Substitutions in a nanobody directed at a bacterial carrier domain-containing protein

The target was a bacterial carrier domain-containing protein, possibly a single domain of it.

Target sequence: MIKDIVFEAVKSVNKELKNKDLEVVSEETILFERLDSMAILDLILEIEGSIQVEYGRYIQVADDTMMDAIKTPFKTVGTLVEFIEGKV

Starting nanobody sequence: EVQLVESGGGLVQAGGSLRLSCAASGSLSSVSLSRWYRQAPGKQRELVASIISSGRTNYVDSVKGRFTISRDNAENTLYLQMNSLKPEDTAVYYCWDLDMEGSWQFYWGQGTQVTVSS

However plausible, all structures and binding effects given here were computed rather than measured.

1. S103->T appeared to have essentially no effect on predicted binding. Neither serine nor the slightly larger threonine held a steady contact with the target from this CDR3 position. Binder M100 gained a contact with target M67, without evident benefit, and the starting design remained the baseline.

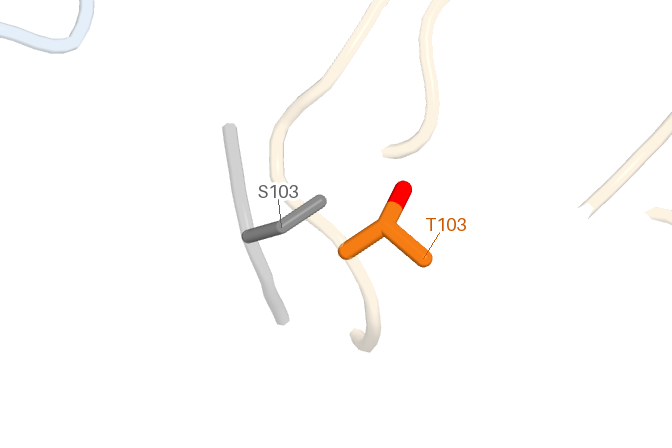
Binder S103->T, with the old side chain in gray and the new in orange; target residues, blue in close-ups, are too distant to be drawn here. Only one of the repeated predictions is pictured each time, with dashes for its possible hydrogen bonds; the text follows the consensus of the predictions, so the two can differ.

2. Were the binder to take on S32->R, S54->N and N58->L, the predicted result would be a large improvement in binding. In CDR2, S54 had rested against target M38; asparagine kept that contact and added a hydrogen bond to target D42. Binder N58 had hydrogen-bonded to the backbone of target L45, whereas leucine lay against L45, E48 and G49, plausibly a better cover for the nonpolar part of that helix. Position 32 in CDR1 only grazed target L41 before and after. Elsewhere, binder R35 gained a hydrogen bond to target Y58, the backbones of binder Y59 and D61 bonded to target Q52, and binder M100 lost its backbone bond to target S37. This candidate did not separate the three substitutions, and all entered the baseline.

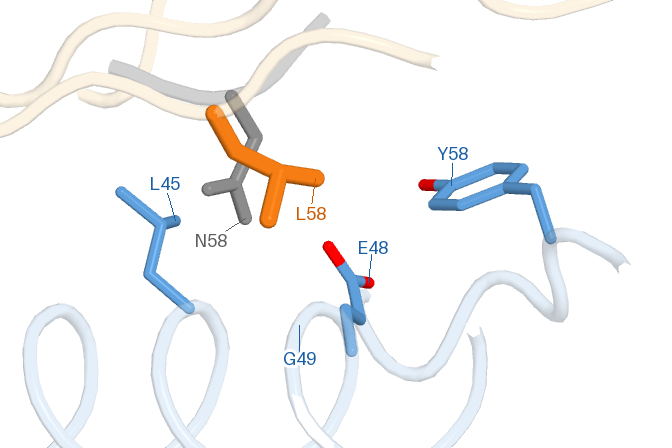
Binder N58->L beside target L45, E48, G49 and Y58.

3. For I52->L with R56->N, the computed binding outlook was strongly negative. In CDR2, R56 had formed salt bridges with target D42 and E46, bonded to the D42 backbone and stretched along L45 and E46. The short, neutral asparagine offered only a hydrogen bond to D42. Leucine at binder position 52 still met target L41 and D42 but exchanged L45 for M38, and binder N54 lost its bond to D42. Removing a positive charge from this acidic patch was a likely cost, though it was not tested alone. The baseline was kept.

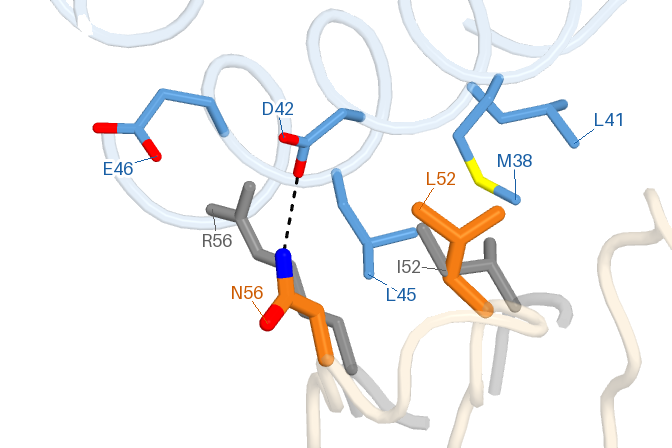
Binder I52->L and R56->N with target M38, L41, D42, L45 and E46.

4. The next candidate combined R32->Y, N54->D and T57->N. It hurt predicted binding severely. Aspartate at binder position 54 gave up the contact with target M38 and the hydrogen bond to target D42, and brought a negative charge close to that carboxylate. Binder R56 also lost its hold on target L45 and the D42 backbone. Since binder positions 32 and 57 stayed at the margin of the interface, charge repulsion was the most plausible cause. None of the substitutions was retained.

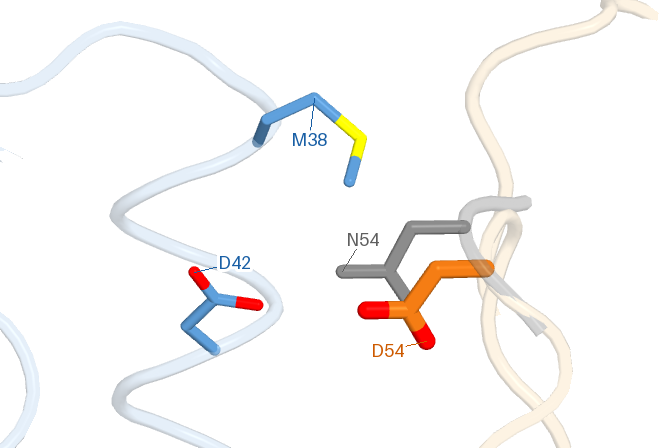
Binder N54->D beside target M38 and D42.

5. S53->I, L58->R and M100->A together appeared to impair modelled binding greatly. In CDR3, M100 had nestled among target S37, I40, L41, M66 and M67; alanine kept only L41 and added a backbone hydrogen bond to S37, while binder W104 moved against S37, I40 and L41. Binder I53 made fuller contact with target M38. Binder R58 left target E48 but gained a salt bridge to E46 and a bond to the L45 backbone. These gains may have failed to repay the removal of methionine from a largely hydrophobic patch, although either CDR2 substitution could also have been costly. The baseline stood.

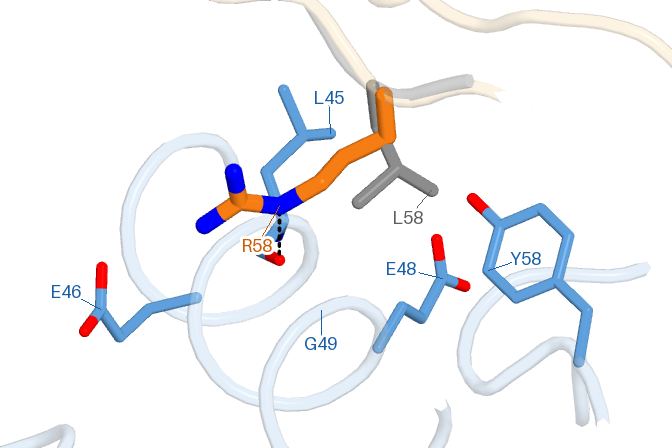
Binder L58->R with target L45, E46, E48, G49 and Y58.

6. With L98->F, the expected result was an improvement in binding. Leucine at this CDR3 position had touched target M66, and the larger aromatic ring reached D64 as well. Binder S53 also settled against target M38, and binder F106 against target D63. Fuller coverage of the target loop around D64 and M66 probably accounted for the gain, and F98 joined the baseline.

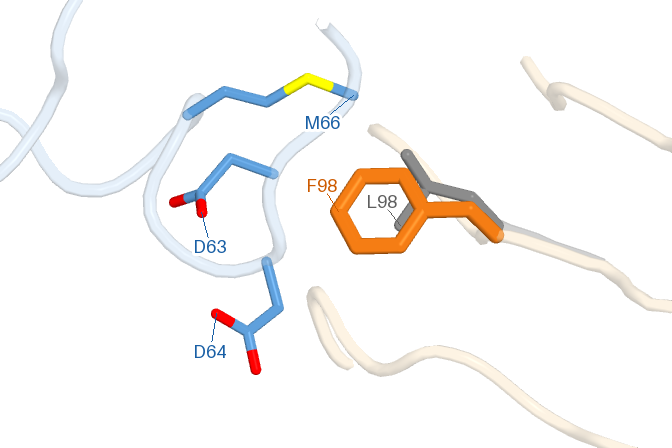
Binder L98->F with target D63, D64 and M66.

7. For S103->T, applied to the updated baseline, the predicted binding outlook was negative. Again, neither side chain engaged the target steadily, so the contacts did not explain why a previously neutral substitution now carried a cost. The binder kept S103.

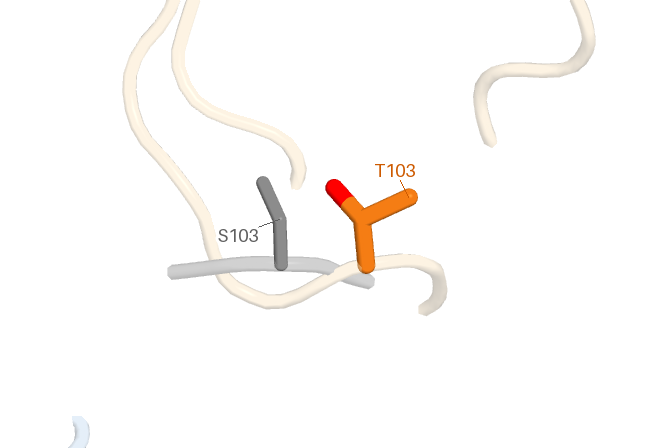
Binder S103->T, with no target residue near enough to be drawn.

8. The reversion N54->S came next, and it hurt predicted binding sharply. Asparagine had leaned on target M38 and hydrogen-bonded to target D42, whereas serine only brushed them. Contacts of binder S53 with target M38 and of binder F106 with target D63 also disappeared. This single substitution isolated the value of N54, whose longer side chain presumably placed a hydrogen-bond donor within reach of the carboxylate. N54 stayed in the baseline.

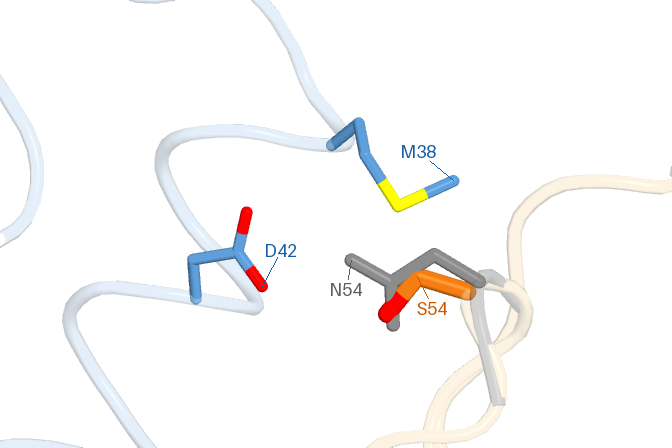
Binder N54->S beside target M38 and D42.

9. V31->H with N54->H appeared to weaken predicted binding considerably. In CDR1, V31 had touched target S37 and M38, and histidine kept only M38. Binder H54 preserved the contact with M38 and the hydrogen bond to target D42. However, binder L33 parted from target L41, binder I52 from target M38, and binder R35 lost its bond to target Y58 while coming to rest on target Q60. The bulkier rings may have unsettled neighbouring side chains, but neither could be singled out. Both were discarded.

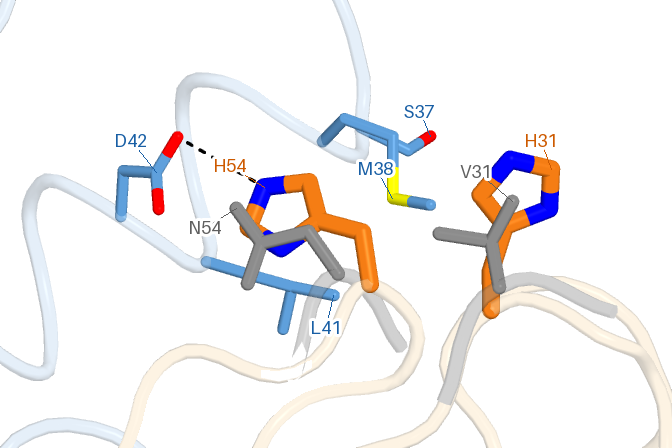
Binder V31->H and N54->H with target S37, M38, L41 and D42.

10. Were the binder to carry W104->Y, the computed result would be no appreciable change in binding. Tryptophan in CDR3 had lain against target M67 and D68. Tyrosine retained only M67, and binder F106 drew away from target D63, which suggested that the D68 and D63 contacts contributed little. The baseline was unchanged.

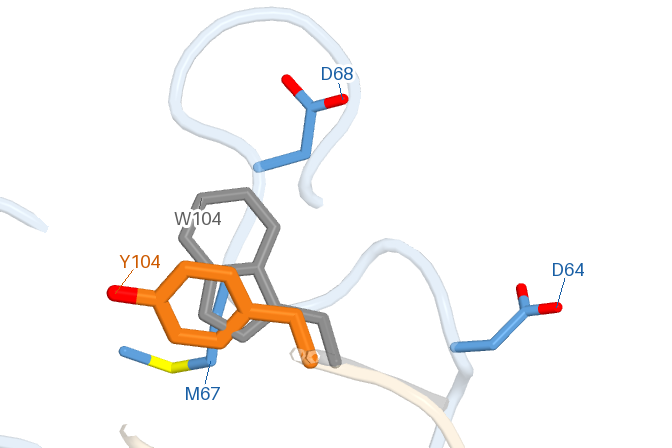
Binder W104->Y with target D64, M67 and D68.

11. The modelled binding outlook for N54->G with R56->N was very poor. Glycine, having no side chain, lost the hydrogen bond to target D42 and scarcely reached target M38. Binder N56 merely skimmed target D42 and L45, without arginine's salt bridges to D42 and E46. Binder L33 and I52 also lost contact with target L41 and M38, respectively. CDR2 had shed its polar grip on the acidic helix, which probably explained the decline, and the candidate was dropped.

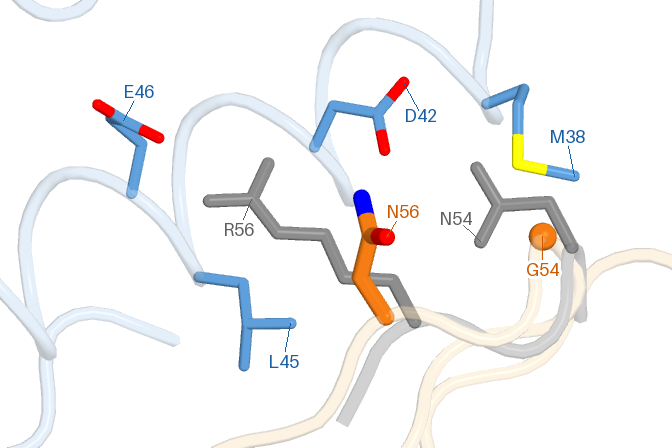
Binder N54->G and R56->N with target M38, D42, L45 and E46.

12. Another candidate paired I52->F with T57->P. It hurt predicted binding. Binder I52 had sat among target M38, L41, D42 and L45; phenylalanine met L41, I44 and L45, while proline lost threonine's faint contact with L45. The nanobody shifted on the target, bringing binder Y37 and L47 against target Q60 and taking binder N54 off target M38. Either the ring's bulk or proline's constraint on the backbone could have caused the movement. Neither was carried forward.

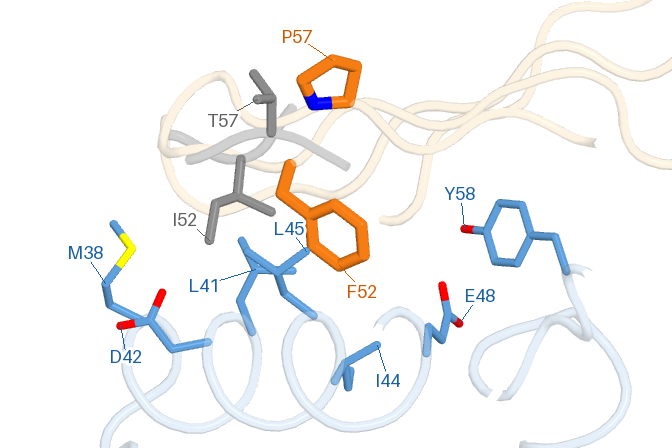
Binder I52->F and T57->P with target M38, L41, D42, I44, L45, E48 and Y58.

13. R56->M, T57->V and F98->N appeared to impair predicted binding severely. The candidate could not be placed reliably on the target, so its contacts were unknown. On chemical grounds, methionine could not replace the salt bridges from binder R56 to target D42 and E46, and asparagine lacked the broad ring that binder F98 had laid against target D64 and M66. Binder T57 had been only marginally involved. The baseline was retained.

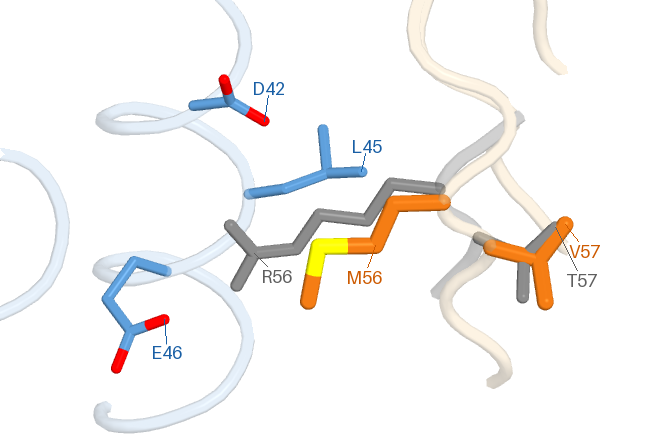
Binder R56->M and T57->V, overlaid on the baseline pose, with target D42, L45 and E46.

14. With F106->A, the predicted result was an improvement in binding. Phenylalanine in CDR3 had pressed against target D63 and D64, whereas alanine hardly reached D64. Binder F98 extended its contact to target M67 and binder V60 met target Y58, although binder R35 lost a hydrogen bond to target Q60. A large nonpolar ring may have been a poor neighbour for carboxylates that favor water, and its removal may have let F98 settle better. A106 entered the baseline.

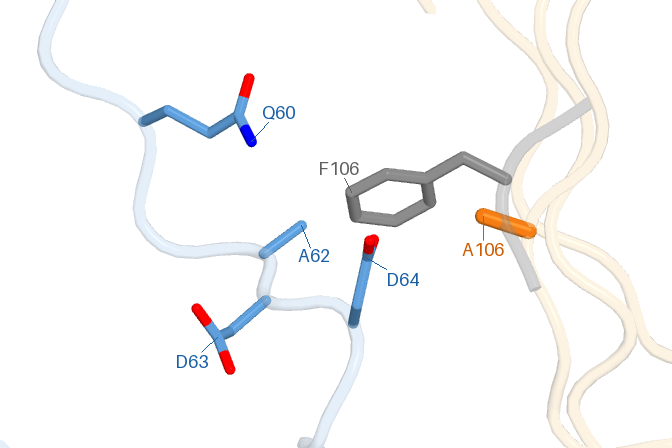
Binder F106->A with target Q60, A62, D63 and D64.

15. For R35->K, I52->V and E101->L, the expected binding outlook was strongly negative. Lysine in CDR1 preserved arginine's salt bridge to target E48 and hydrogen bond to target Y58. The smaller valine kept target L41 and L45 but lost M38 and D42, and leucine in CDR3 could not reproduce the hydrogen bond from binder E101 to target S37. Binder R56 also loosened from target E46 and the D42 backbone. Several losses may have accumulated, and all three substitutions were rejected.

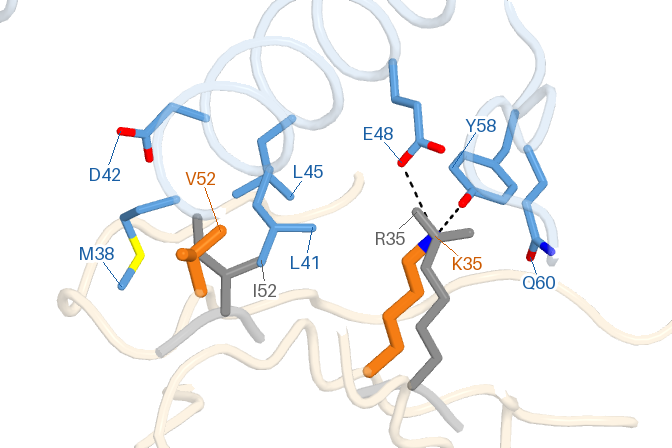
Binder R35->K and I52->V with target M38, L41, D42, L45, E48, Y58 and Q60.

16. I52->R, R56->S and F98->I were examined together. They hurt computed binding greatly, and no dependable arrangement of the complex emerged. Judging from the baseline contacts, arginine would have put a charge beside hydrophobic target L41 and L45, serine would have forfeited the salt bridges to target D42 and E46, and isoleucine might have covered less of target D64, M66 and M67. The baseline stood.

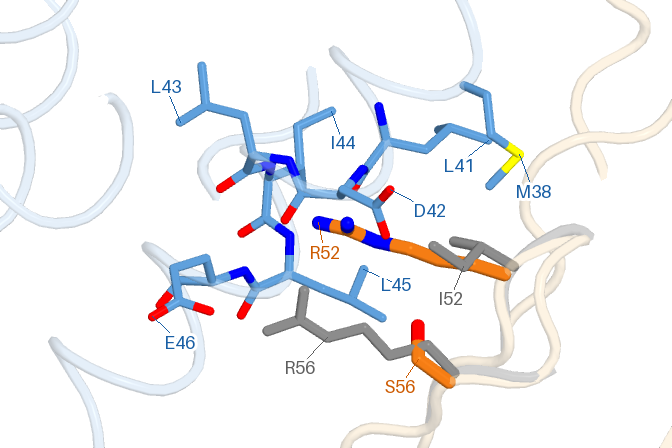
Binder I52->R and R56->S, overlaid on the baseline pose, with target M38 and L41 through E46.

17. S34->E with W104->Q appeared to improve predicted binding. Position 34 in CDR1 made no lasting target contact as either serine or glutamate, and glutamine in CDR3 touched target M67 as tryptophan had. The contacts therefore did not explain the gain or assign it to either substitution, although position 104 evidently did not need an aromatic ring. Both substitutions joined the baseline.

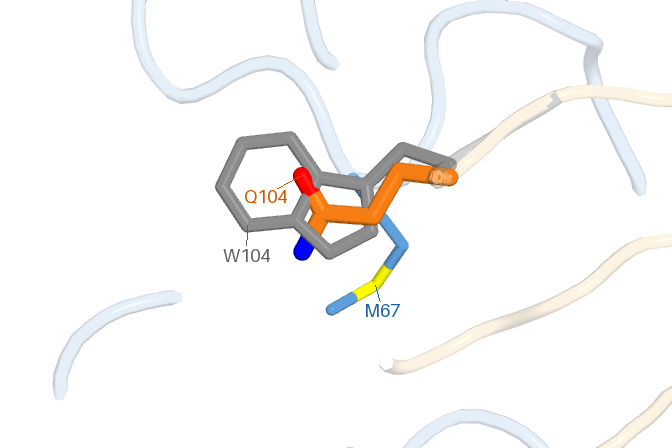
Binder W104->Q beside target M67.

18. Were the binder to revert through A106->F, the modelled result would be weaker binding. The restored ring lay against target D64, which alanine had only grazed, yet the added contact did not help. This agreed with candidate 14 and supported the inference that a bulky nonpolar group suited this acidic loop poorly. A106 was kept.

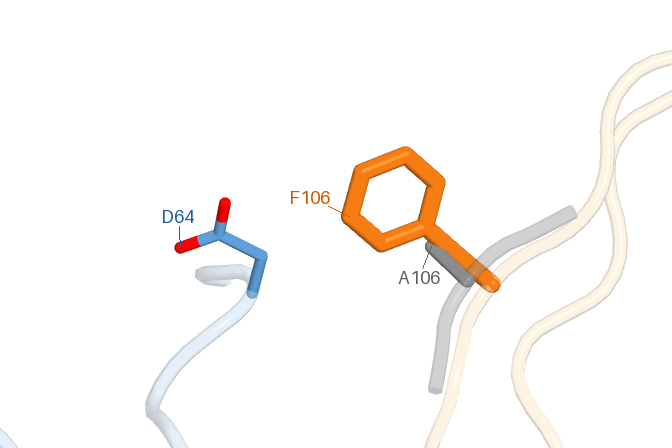
Binder A106->F beside target D64.

19. The predicted binding outlook for I52->V with R56->I was negative. Valine again held target L41 and L45 while losing M38 and D42. Isoleucine at binder position 56 retained contact with L45 but none of arginine's interactions with target D42 and E46, and binder S53 slipped off target M38. Nonpolar contact with the target leucines seemed insufficient to offset these losses, and neither substitution was adopted.

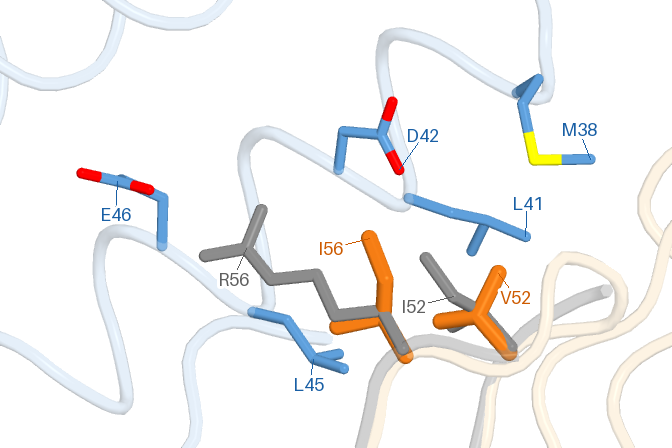
Binder I52->V and R56->I with target M38, L41, D42, L45 and E46.

The best design overall was candidate 17, which carried S32->R, S34->E, S54->N, N58->L, L98->F, W104->Q and F106->A. It was predicted to bind far better than the starting nanobody, and its interface was modelled with confidence.

Final nanobody sequence: EVQLVESGGGLVQAGGSLRLSCAASGSLSSVRLERWYRQAPGKQRELVASIISNGRTLYVDSVKGRFTISRDNAENTLYLQMNSLKPEDTAVYYCWDFDMEGSQQAYWGQGTQVTVSS

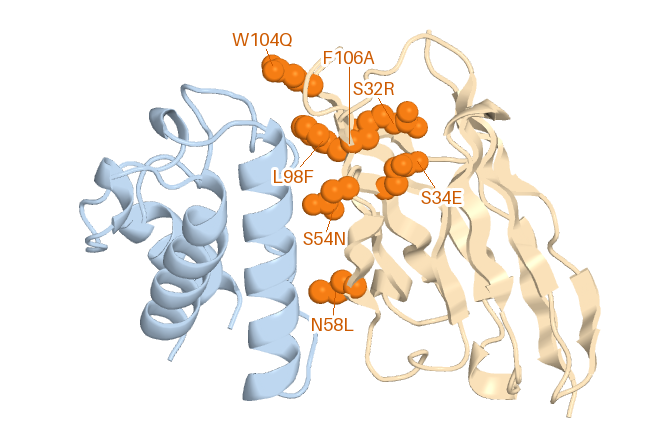
The final complex, with the target in pale blue, the binder in pale orange and the side chains that differ from the start as orange spheres.

The predictions favored a CDR2 that matched both the acidic and the nonpolar parts of the target's helical face. Binder N54, the best-supported choice there, supplied a neutral hydrogen-bond partner for target D42, and binder R56 a long, positive side chain for target D42 and E46. Medium-sized aliphatic residues, binder I52 and L58, together covered target M38, L41 and L45. Alongside them, binder R35 paired with target E48 and Y58, binder Y37 bonded to target Q60, and the backbones of binder Y59 and D61 held target Q52.

In CDR3, the predictions favored an aromatic F98 against target D64, M66 and M67, and a small residue at position 106. The best design also kept the flexible, hydrophobic M100 against target I40, L41, M66 and M67, and the polar E101 bonded to target S37, while binder position 104 tolerated change. The clearest things to avoid were serine at binder position 54 and phenylalanine at 106. A negative charge beside target D42, neutral replacements for binder R56, other side chains for binder I52 and shortening of binder M100 were also disfavored, although each was seen only in combination with other substitutions.